Scientist: The target is a putative PIN-family toxin from Mucilaginibacter, possibly just one domain: MTIVLDCNIWLSLAISRQTNFLYQLQKSGINVATCQDLFEELSNVLSRSKFKKYFSDVDIKNLLDIYNLITNTYHISKIERVVSDKKDNYLFALSKMAKADYFITGDKLLLQVNKYELTLMVTLSDFKKIVAANF

The starting nanobody is: DVQLVESGGGLVQPGGSLRLSCAASGDIFFILEMGWYRQAPGKQRELVATITYGGSINYADSVKGRFTISRDNAKNTVYLQMNSLRPEDTAVYYCNAEQLEYSDEVEEYWGQGTLVTVSS

Predicted complex (target, then binder):
Amino acid sequence: MTIVLDCNIWLSLAISRQTNFLYQLQKSGINVATCQDLFEELSNVLSRSKFKKYFSDVDIKNLLDIYNLITNTYHISKIERVVSDKKDNYLFALSKMAKADYFITGDKLLLQVNKYELTLMVTLSDFKKIVAANF
Amino acid sequence: DVQLVESGGGLVQPGGSLRLSCAASGDIFFILEMGWYRQAPGKQRELVATITYGGSINYADSVKGRFTISRDNAKNTVYLQMNSLRPEDTAVYYCNAEQLEYSDEVEEYWGQGTLVTVSS
């Protein structure tokens, strides 16, 4: 199983102290795909002053350590326009390159896409049910 | 779009107690922080208390020891237990929430307010 986690899914799991779920993905042999654009987006958000009241320097280091431990990096050569928000289109390109089974997001506009190539758009809640049913 | 609805305001005698609640609804992804602010007539809106998703709390000095903030993350609801109320606590109390948006921005939302009157 190959998945893509939206940037805000990484953040929500960290803030809610659910990082054990990320370790469960690795332990289950789930391939968590990433790319340079996603790493840059995540790093940029974590550096913003408005987020510092939610993340200590230790919290940031722990999240990035988990990210580096569990993810496999793909090189994206082509980004097609799937949605109007250009910064989201790299996630679709990543999903196609990695042949992801699921793209996990909370964005209703992305969920309305429902399927892109081989990839199903699902919420974190629905994905947790999928993991529980198969692992 | 997120809507905040406050309840629990009213008239109470000095030394009395009230419990405010505020429920968030609508396009909720992840509410990072909820809180209470108040505005007395002719004054600026001021912080009363905030609570993060993880349970970190901040109180204004004027309410420490008398007010207790709590939240139910599953219901996206924040509460303010107000004890030992004083006439100077008379104000409109506003619920506030900060949400993590999909755009990686933090957006702020406000309720319409609930009136608390402390009078003999």
């Amino acid at each position: 199983m190959t998945i893509v986690l939206d940037c805000n899914i990484w953040l929500s799991l960290a803030i809610s102290r659910q990082t054990n779920f990320l370790y469960q993905l690795q332990k289950s042999g789930i391939n968590v795909a990433t790319c340079q654009d996603l790493f840059e987006e995540l790093s940029n958000v974590l550096s913003r002053s408005k987020f510092k009241k939610y993340f200590s320097d230790v919290d940031i280091k722990n999240l990035l350590d988990i990210y580096n431990l569990i993810t496999n990096t793909y090189h994206i050569s082509k980004i097609e326009r799937v949605v109007s928000d250009k910064k989201d289109n790299y996630l679709f390109a990543l999903s196609k390159m990695a042949k992801a089974d699921y793209f996990i997001t909370g964005d209703k506009l992305l969920l309305q896409v429902n399927k892109y190539e081989l990839t199903l758009m699902v919420t974190l809640s629905d994905f947790k049910k999928i993991v529980a049913a198969n692992f | 779009d997120v809507q905040l609805v406050e309840s629990g305001g009213g008239l109470v005698q000095p030394g009395g107690s009230l419990r405010l609640s505020c429920a968030a609804s609508g396009d909720i992804f992840f509410i990072l922080e909820m809180g209470w602010y108040r505005q007395a007539p002719g004054k600026q809106r001021e912080l009363v208390a905030t609570i993060t998703y993880g349970g970190s709390i901040n109180y204004a000095d004027s309410v420490k020891g008398r007010f207790t903030i709590s939240r139910d993350n599953a219901k996206n609801t924040v509460y303010l237990q107000m004890n030992s109320l004083r006439p100077e606590d008379t104000a409109v109390y506003y619920c506030n929430a900060e949400q993590l948006e999909y755009s990686d921005e933090v957006e702020e939302y406000w309720g319409q307010g609930t009136l608390v009157t402390v009078s003999s």

Where does it sit?

Colleague: Against target helices bearing Asn8, Ile15, Val45 and Tyr54, and loop residues including Arg48 and Gly106. Numbering is sequential along each chain, not an antibody scheme. Every structure and outcome here is computed, with no laboratory measurement behind it.

Scientist: With that nanobody as the reference, what about tyrosine in place of its Asp27 and leucine in place of its Tyr53?

Colleague: The modelled interaction gets much weaker. In the reference, Asp27 in CDR1 forms a salt bridge with target Lys108, and Tyr53 in CDR2 rests on target Ser16. Tyrosine lacks the charge for that bridge, but without a reliable pose, neither substitution can be singled out.

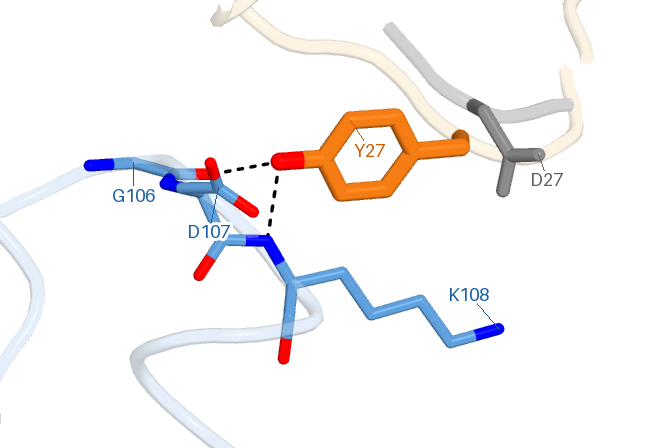
Tyrosine in place of Asp27 near Lys108, with old side chains gray, new ones orange and target residues blue. Only one of the repeated predictions is pictured each time, with dashes for its possible hydrogen bonds; the text goes by what most predictions agree on, which may be fewer bonds.

Scientist: Methionine in place of Tyr102, in CDR3?

Colleague: Predicted binding is essentially unchanged, so the reference stays. Methionine gives up tyrosine's contacts with target Asp6, Asp88 and Leu110, but keeps the backbone hydrogen bond to Asn8 and lies against Gly106 and Asp107. The ring seems dispensable.

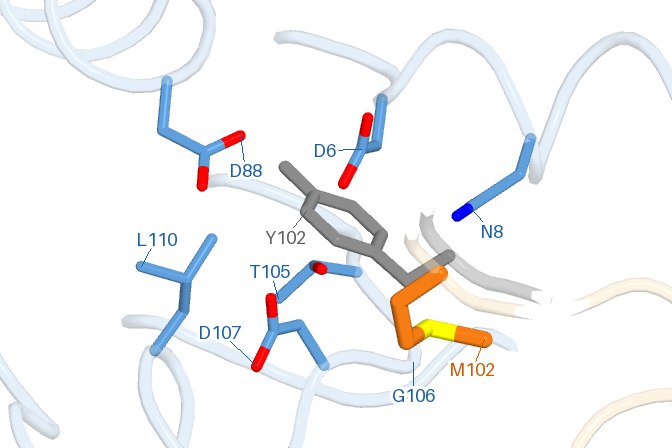
Methionine in place of Tyr102, near target Asn8, Asp88 and Asp107.

Scientist: In CDR1, tyrosine in place of Phe29 and methionine in place of Glu33?

Colleague: That is expected to hurt. Phe29 covers target Asn8, Ile9 and Gly106, while Glu33 pairs with Lys53. The design adds a hydroxyl and removes a charge, but its placement is too uncertain to show which matters.

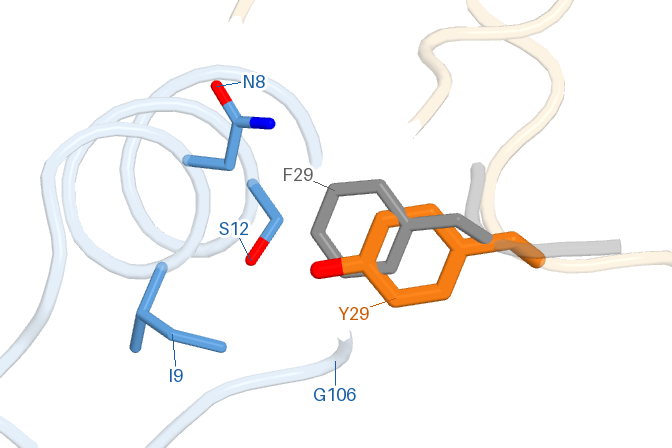
Tyrosine in place of Phe29, near target Asn8, Ile9 and Gly106.

Scientist: Asparagine in place of Asp27, with phenylalanine in place of CDR3's Leu100?

Colleague: The pair is predicted to impair binding. Asparagine forfeits the charge facing target Lys108, and a ring might crowd leucine's spot against Asn8, Leu11 and Phe51. No dependable pose emerges to check either idea.

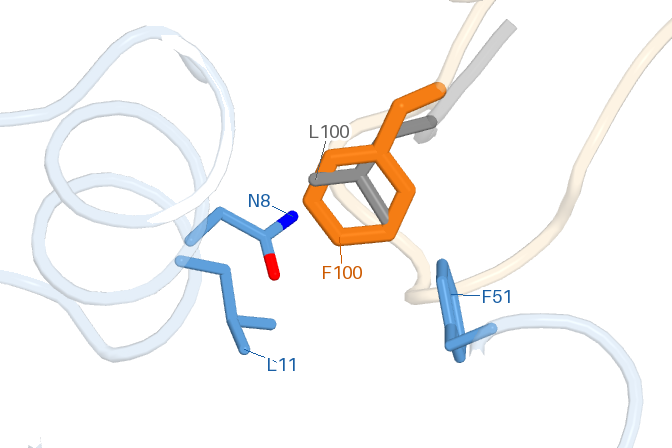
Phenylalanine in place of Leu100, near target Asn8, Leu11 and Phe51.

Scientist: Proline in place of Phe30, in CDR1?

Colleague: It is expected to reduce affinity. Phenylalanine lies across target Ser12, Ile15 and Ser16. Proline may reach too little of that helix or bend the loop, though its pose is unresolved.

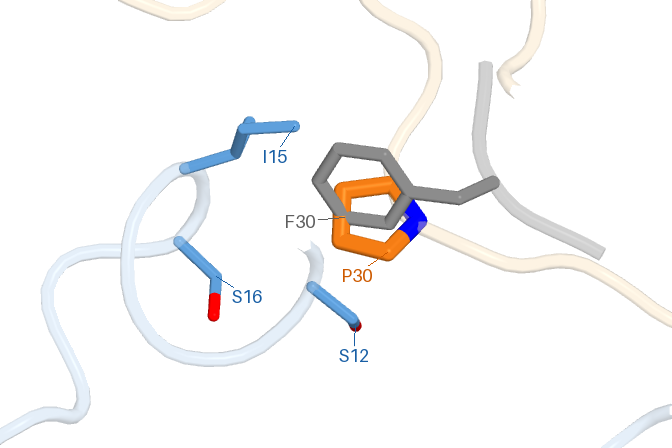
Proline in place of Phe30, near target Ser12, Ile15 and Ser16.

Scientist: Aspartate in place of CDR1's Leu32, and arginine in place of Tyr53?

Colleague: These are expected to hurt badly. Leu32 nestles against target Ile15 and Tyr54, and Tyr53 against Ser16. Charges could be costly on that uncharged surface, but there is no trustworthy pose to confirm it.

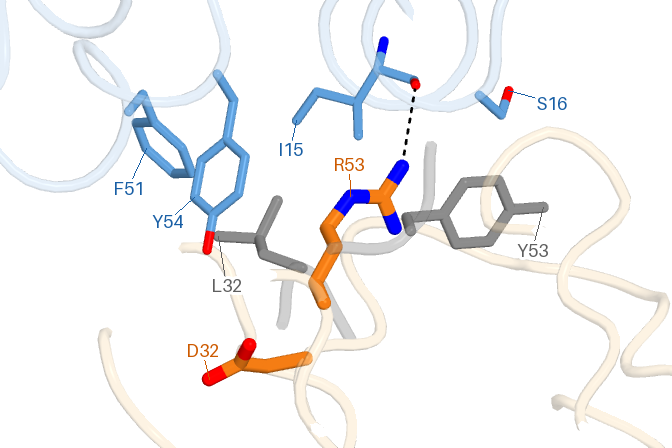
Aspartate and arginine in place of Leu32 and Tyr53, near target Ile15, Ser16 and Tyr54.

Scientist: Tryptophan in place of Glu33, with phenylalanine again in place of Leu100?

Colleague: Predicted affinity falls sharply. Both add bulk, one beside target Lys53 and the other beside Leu11 and Phe51. Crowding is plausible, though the nanobody cannot be placed with confidence.

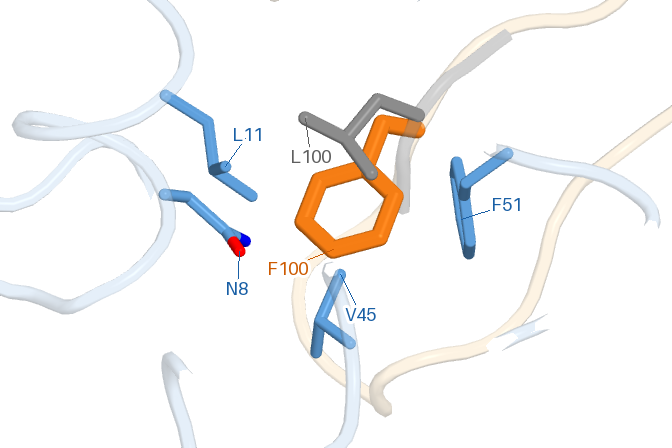
Phenylalanine in place of Leu100, near target Leu11, Val45 and Phe51.

Scientist: Isoleucine in place of Phe30, and leucine in place of CDR3's Asp104?

Colleague: This design is predicted to improve binding and becomes the reference. Asp104 sits close to target Glu41, a like charge. Leucine removes that repulsion, keeps the Val45 contact and backbone hydrogen bond to Arg48, and reaches Cys7, Asn8 and Leu11. Ile30 touches only target Ile15. Leucine offers the likelier explanation, but the two change together.

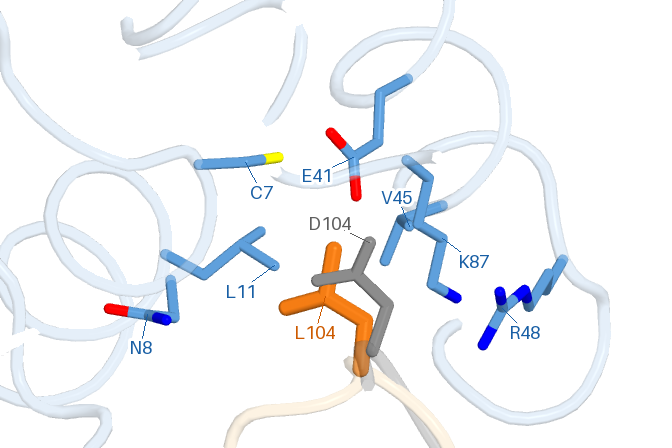
Leucine in place of Asp104, near target Cys7, Glu41 and Val45.

Scientist: Proline in place of Tyr102?

Colleague: The modelled interaction gets stronger, making this the new reference. Like the tyrosine it replaces, proline meets target Gly106 and Asp107 and hydrogen-bonds through its backbone to Asn8. Nanobody Phe29 regains target Gly106, and Ser103 regains a backbone bond to target Lys87. Perhaps proline stiffens the loop in a useful shape.

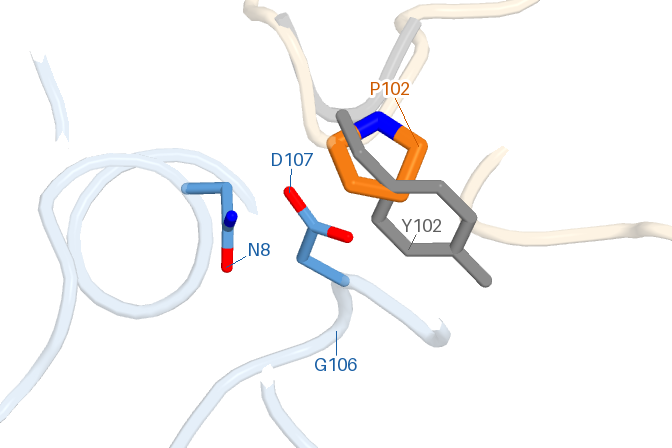
Proline in place of Tyr102, near target Asn8, Gly106 and Asp107.

Scientist: Leucine in place of Glu33, and aspartate in place of CDR3's Val106?

Colleague: Together they are predicted to impair binding severely. Leu33 loses the salt bridge to target Lys53 and only grazes it and Tyr54. Asp106 gains a bridge to target Lys50 but abandons valine's contact with Phe51. An exposed ion pair may poorly repay lost nonpolar packing.

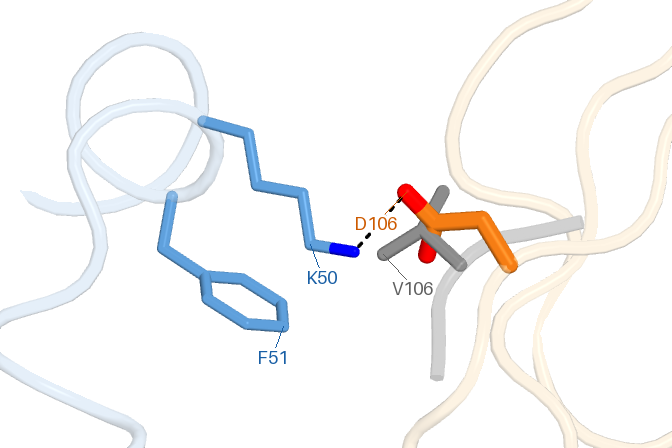
Aspartate in place of Val106, near target Lys50 and Phe51.

Scientist: Proline in place of Leu32, again with leucine in place of Glu33?

Colleague: That is expected to enhance affinity, and both substitutions enter the reference. Pro32 keeps the contacts with target Ile15 and Tyr54, and Leu33 now settles against Lys53 and Tyr54, although nanobody Thr52 and Ser103 lose their contacts. Proline may position its neighbor. The Glu33 bridge appears dispensable, and the previous loss probably reflects Asp106 or that particular combination.

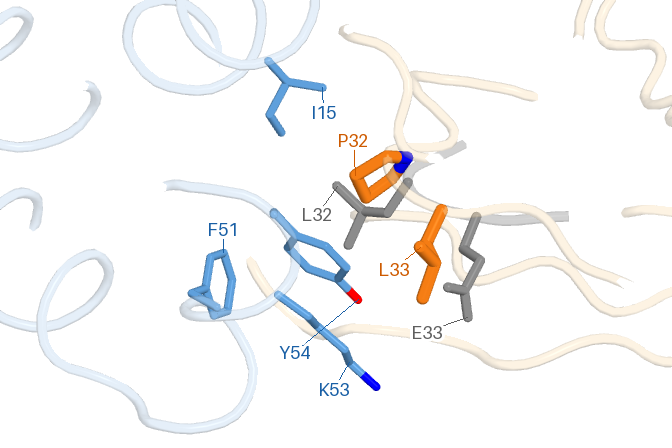
Proline and leucine in place of Leu32 and Glu33, near target Ile15, Lys53 and Tyr54.

Scientist: Phenylalanine in place of Pro32, and arginine in place of Leu33?

Colleague: The modelled interaction gets far weaker. Phe32 still meets target Ile15 and Tyr54, but Arg33 leaves Lys53 and hardly reaches Tyr54. Repulsion from that lysine could contribute, as could losing proline's rigidity.

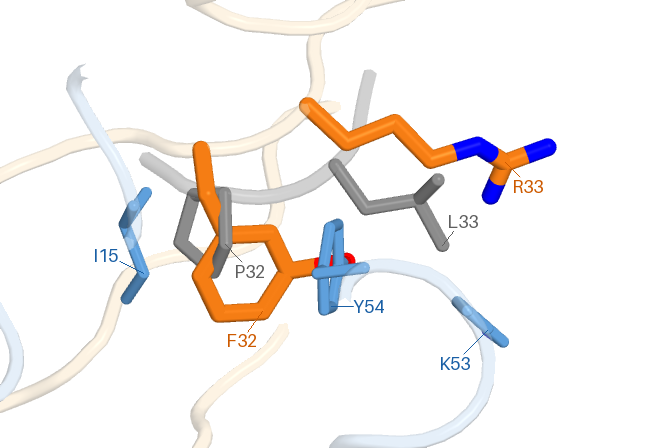
Phenylalanine and arginine in place of Pro32 and Leu33, near target Ile15, Lys53 and Tyr54.

Scientist: Tyrosine in place of Leu100?

Colleague: It is expected to reduce affinity greatly. Tyrosine keeps target Leu11 and Phe51, adds Ser12 and Ile15, and hydrogen-bonds to Asn8's backbone. However, nanobody Asp27 loses its salt bridge, and Phe29 leaves target Asn8 and Ser12. The ring may push CDR1 aside, which would also fit both Phe100 designs.

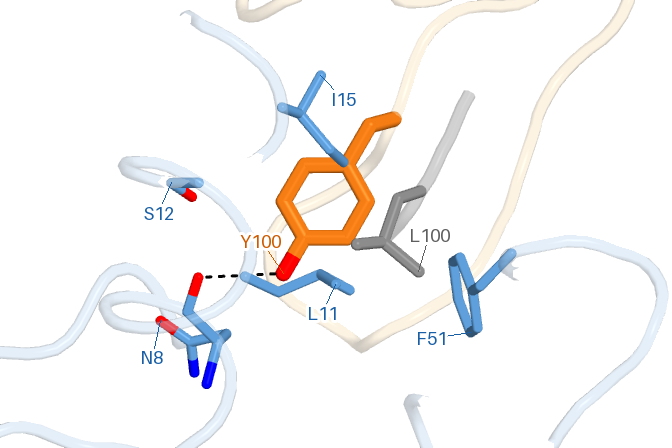
Tyrosine in place of Leu100, near target Asn8, Leu11 and Phe51.

Scientist: Lysine in place of Phe29, and serine in place of Tyr53?

Colleague: Predicted binding is heavily impaired. Phe29 covers target Asn8, Ser12 and Gly106, whereas lysine finds no lasting partner. Ser53 trades packing against target Ile15 and Ser16 for a hydrogen bond to Ile15's backbone, and the Asp27 bridge disappears. Losing either ring's broad surface could be responsible.

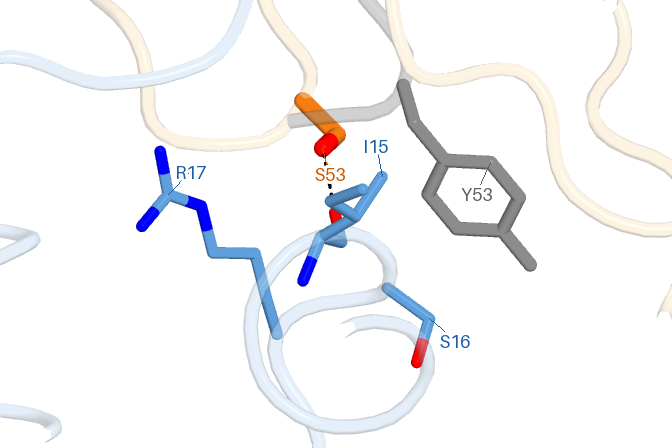
Serine in place of Tyr53, near target Ile15, Ser16 and Arg17.

Scientist: Threonine in place of Pro32, and isoleucine in place of Leu104?

Colleague: They are expected to hurt considerably. Thr32 adds a hydrogen bond to target Tyr54, but neighboring Leu33 loses its packing. Ile104 stays near target Val45 without the backbone bond to Arg48. Both side chains branch next to the backbone, so either might reshape its loop.

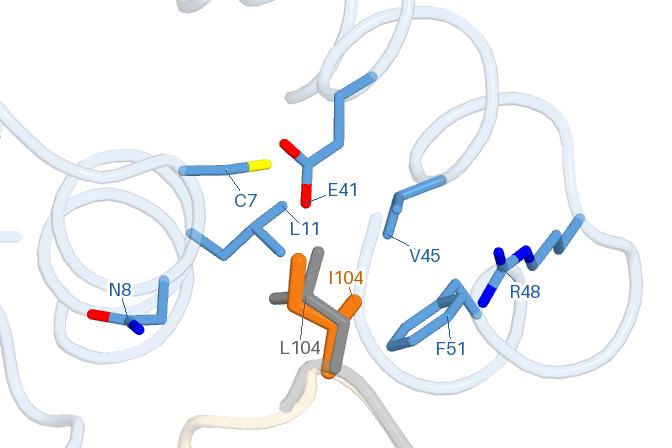
Isoleucine in place of Leu104, near target Cys7, Val45 and Arg48.

Scientist: Asparagine in place of Asp27, and leucine in place of Phe29?

Colleague: The modelled interaction weakens markedly. Asn27 merely brushes target Lys108, and Leu29 holds none of phenylalanine's contacts. Nanobody Leu100 and Leu104 also lose contacts, suggesting that this stretch of CDR1 steadies the wider interface.

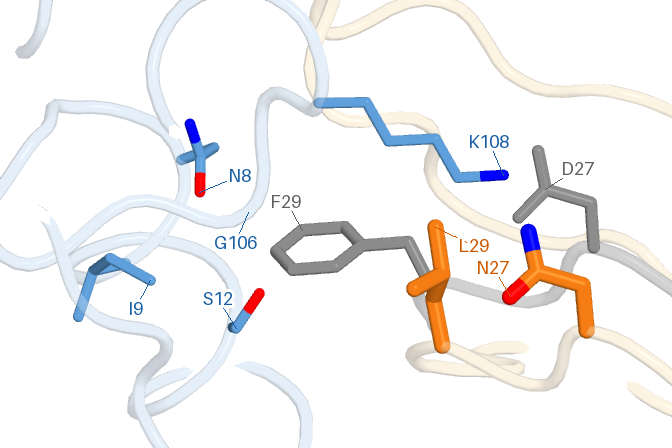
Asparagine and leucine in place of Asp27 and Phe29, near target Asn8, Gly106 and Lys108.

Scientist: Alanine in place of Leu104?

Colleague: A large loss of affinity is predicted. Alanine scarcely reaches target Cys7, Glu41 and Val45, and the backbone bond to Arg48 goes, despite a new salt bridge from nanobody Glu105 to that arginine. This lone substitution suggests the pocket needs filling as well as freedom from charge repulsion.

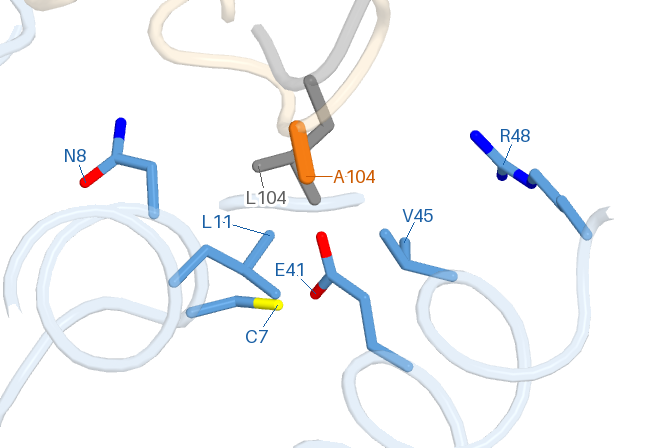
Alanine in place of Leu104, near target Cys7, Glu41 and Val45.

Scientist: Which design is best overall?

Colleague: The reference carrying Ile30, Pro32, Leu33, Pro102 and Leu104, which has a confidently modelled interface and is predicted to bind far better than the start: DVQLVESGGGLVQPGGSLRLSCAASGDIFIIPLMGWYRQAPGKQRELVATITYGGSINYADSVKGRFTISRDNAKNTVYLQMNSLRPEDTAVYYCNAEQLEPSLEVEEYWGQGTLVTVSS

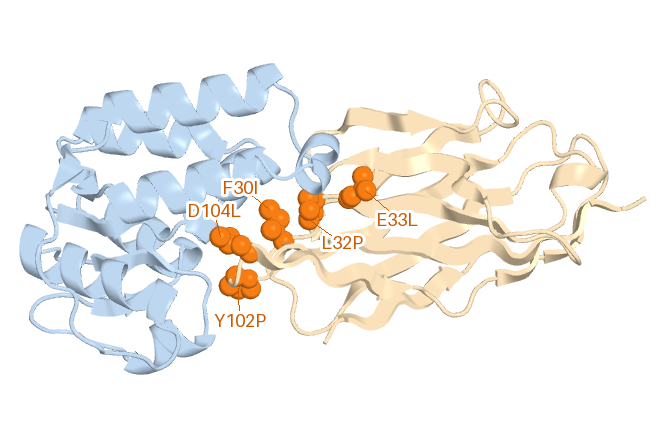
The final complex, with the target pale blue, the nanobody pale orange and substituted side chains as orange spheres.

Scientist: What does this target want from a binder?

Colleague: The predictions favor nonpolar side chains of the right size. In CDR3, that means Leu104 beside target Cys7 and Val45, Leu100 against Leu11 and Phe51, and Val106 on Phe51, with Pro102 keeping the backbone bond to Asn8. In CDR1, Ile30, Pro32 and Leu33 cover target Ile15 and Tyr54.

They also favor retaining Asp27 opposite target Lys108 and the rings of Phe29 and Tyr53, though these only change in paired substitutions. Nanobody Glu98 bonds to target Lys53 and Tyr54 but is never varied.

They disfavor rings at nanobody position 100, proline at 30, alanine at 104, and probably a negative charge beside target Glu41 or a positive one beside Lys53. A new hydrogen bond or salt bridge is not expected to pay when it costs existing packing.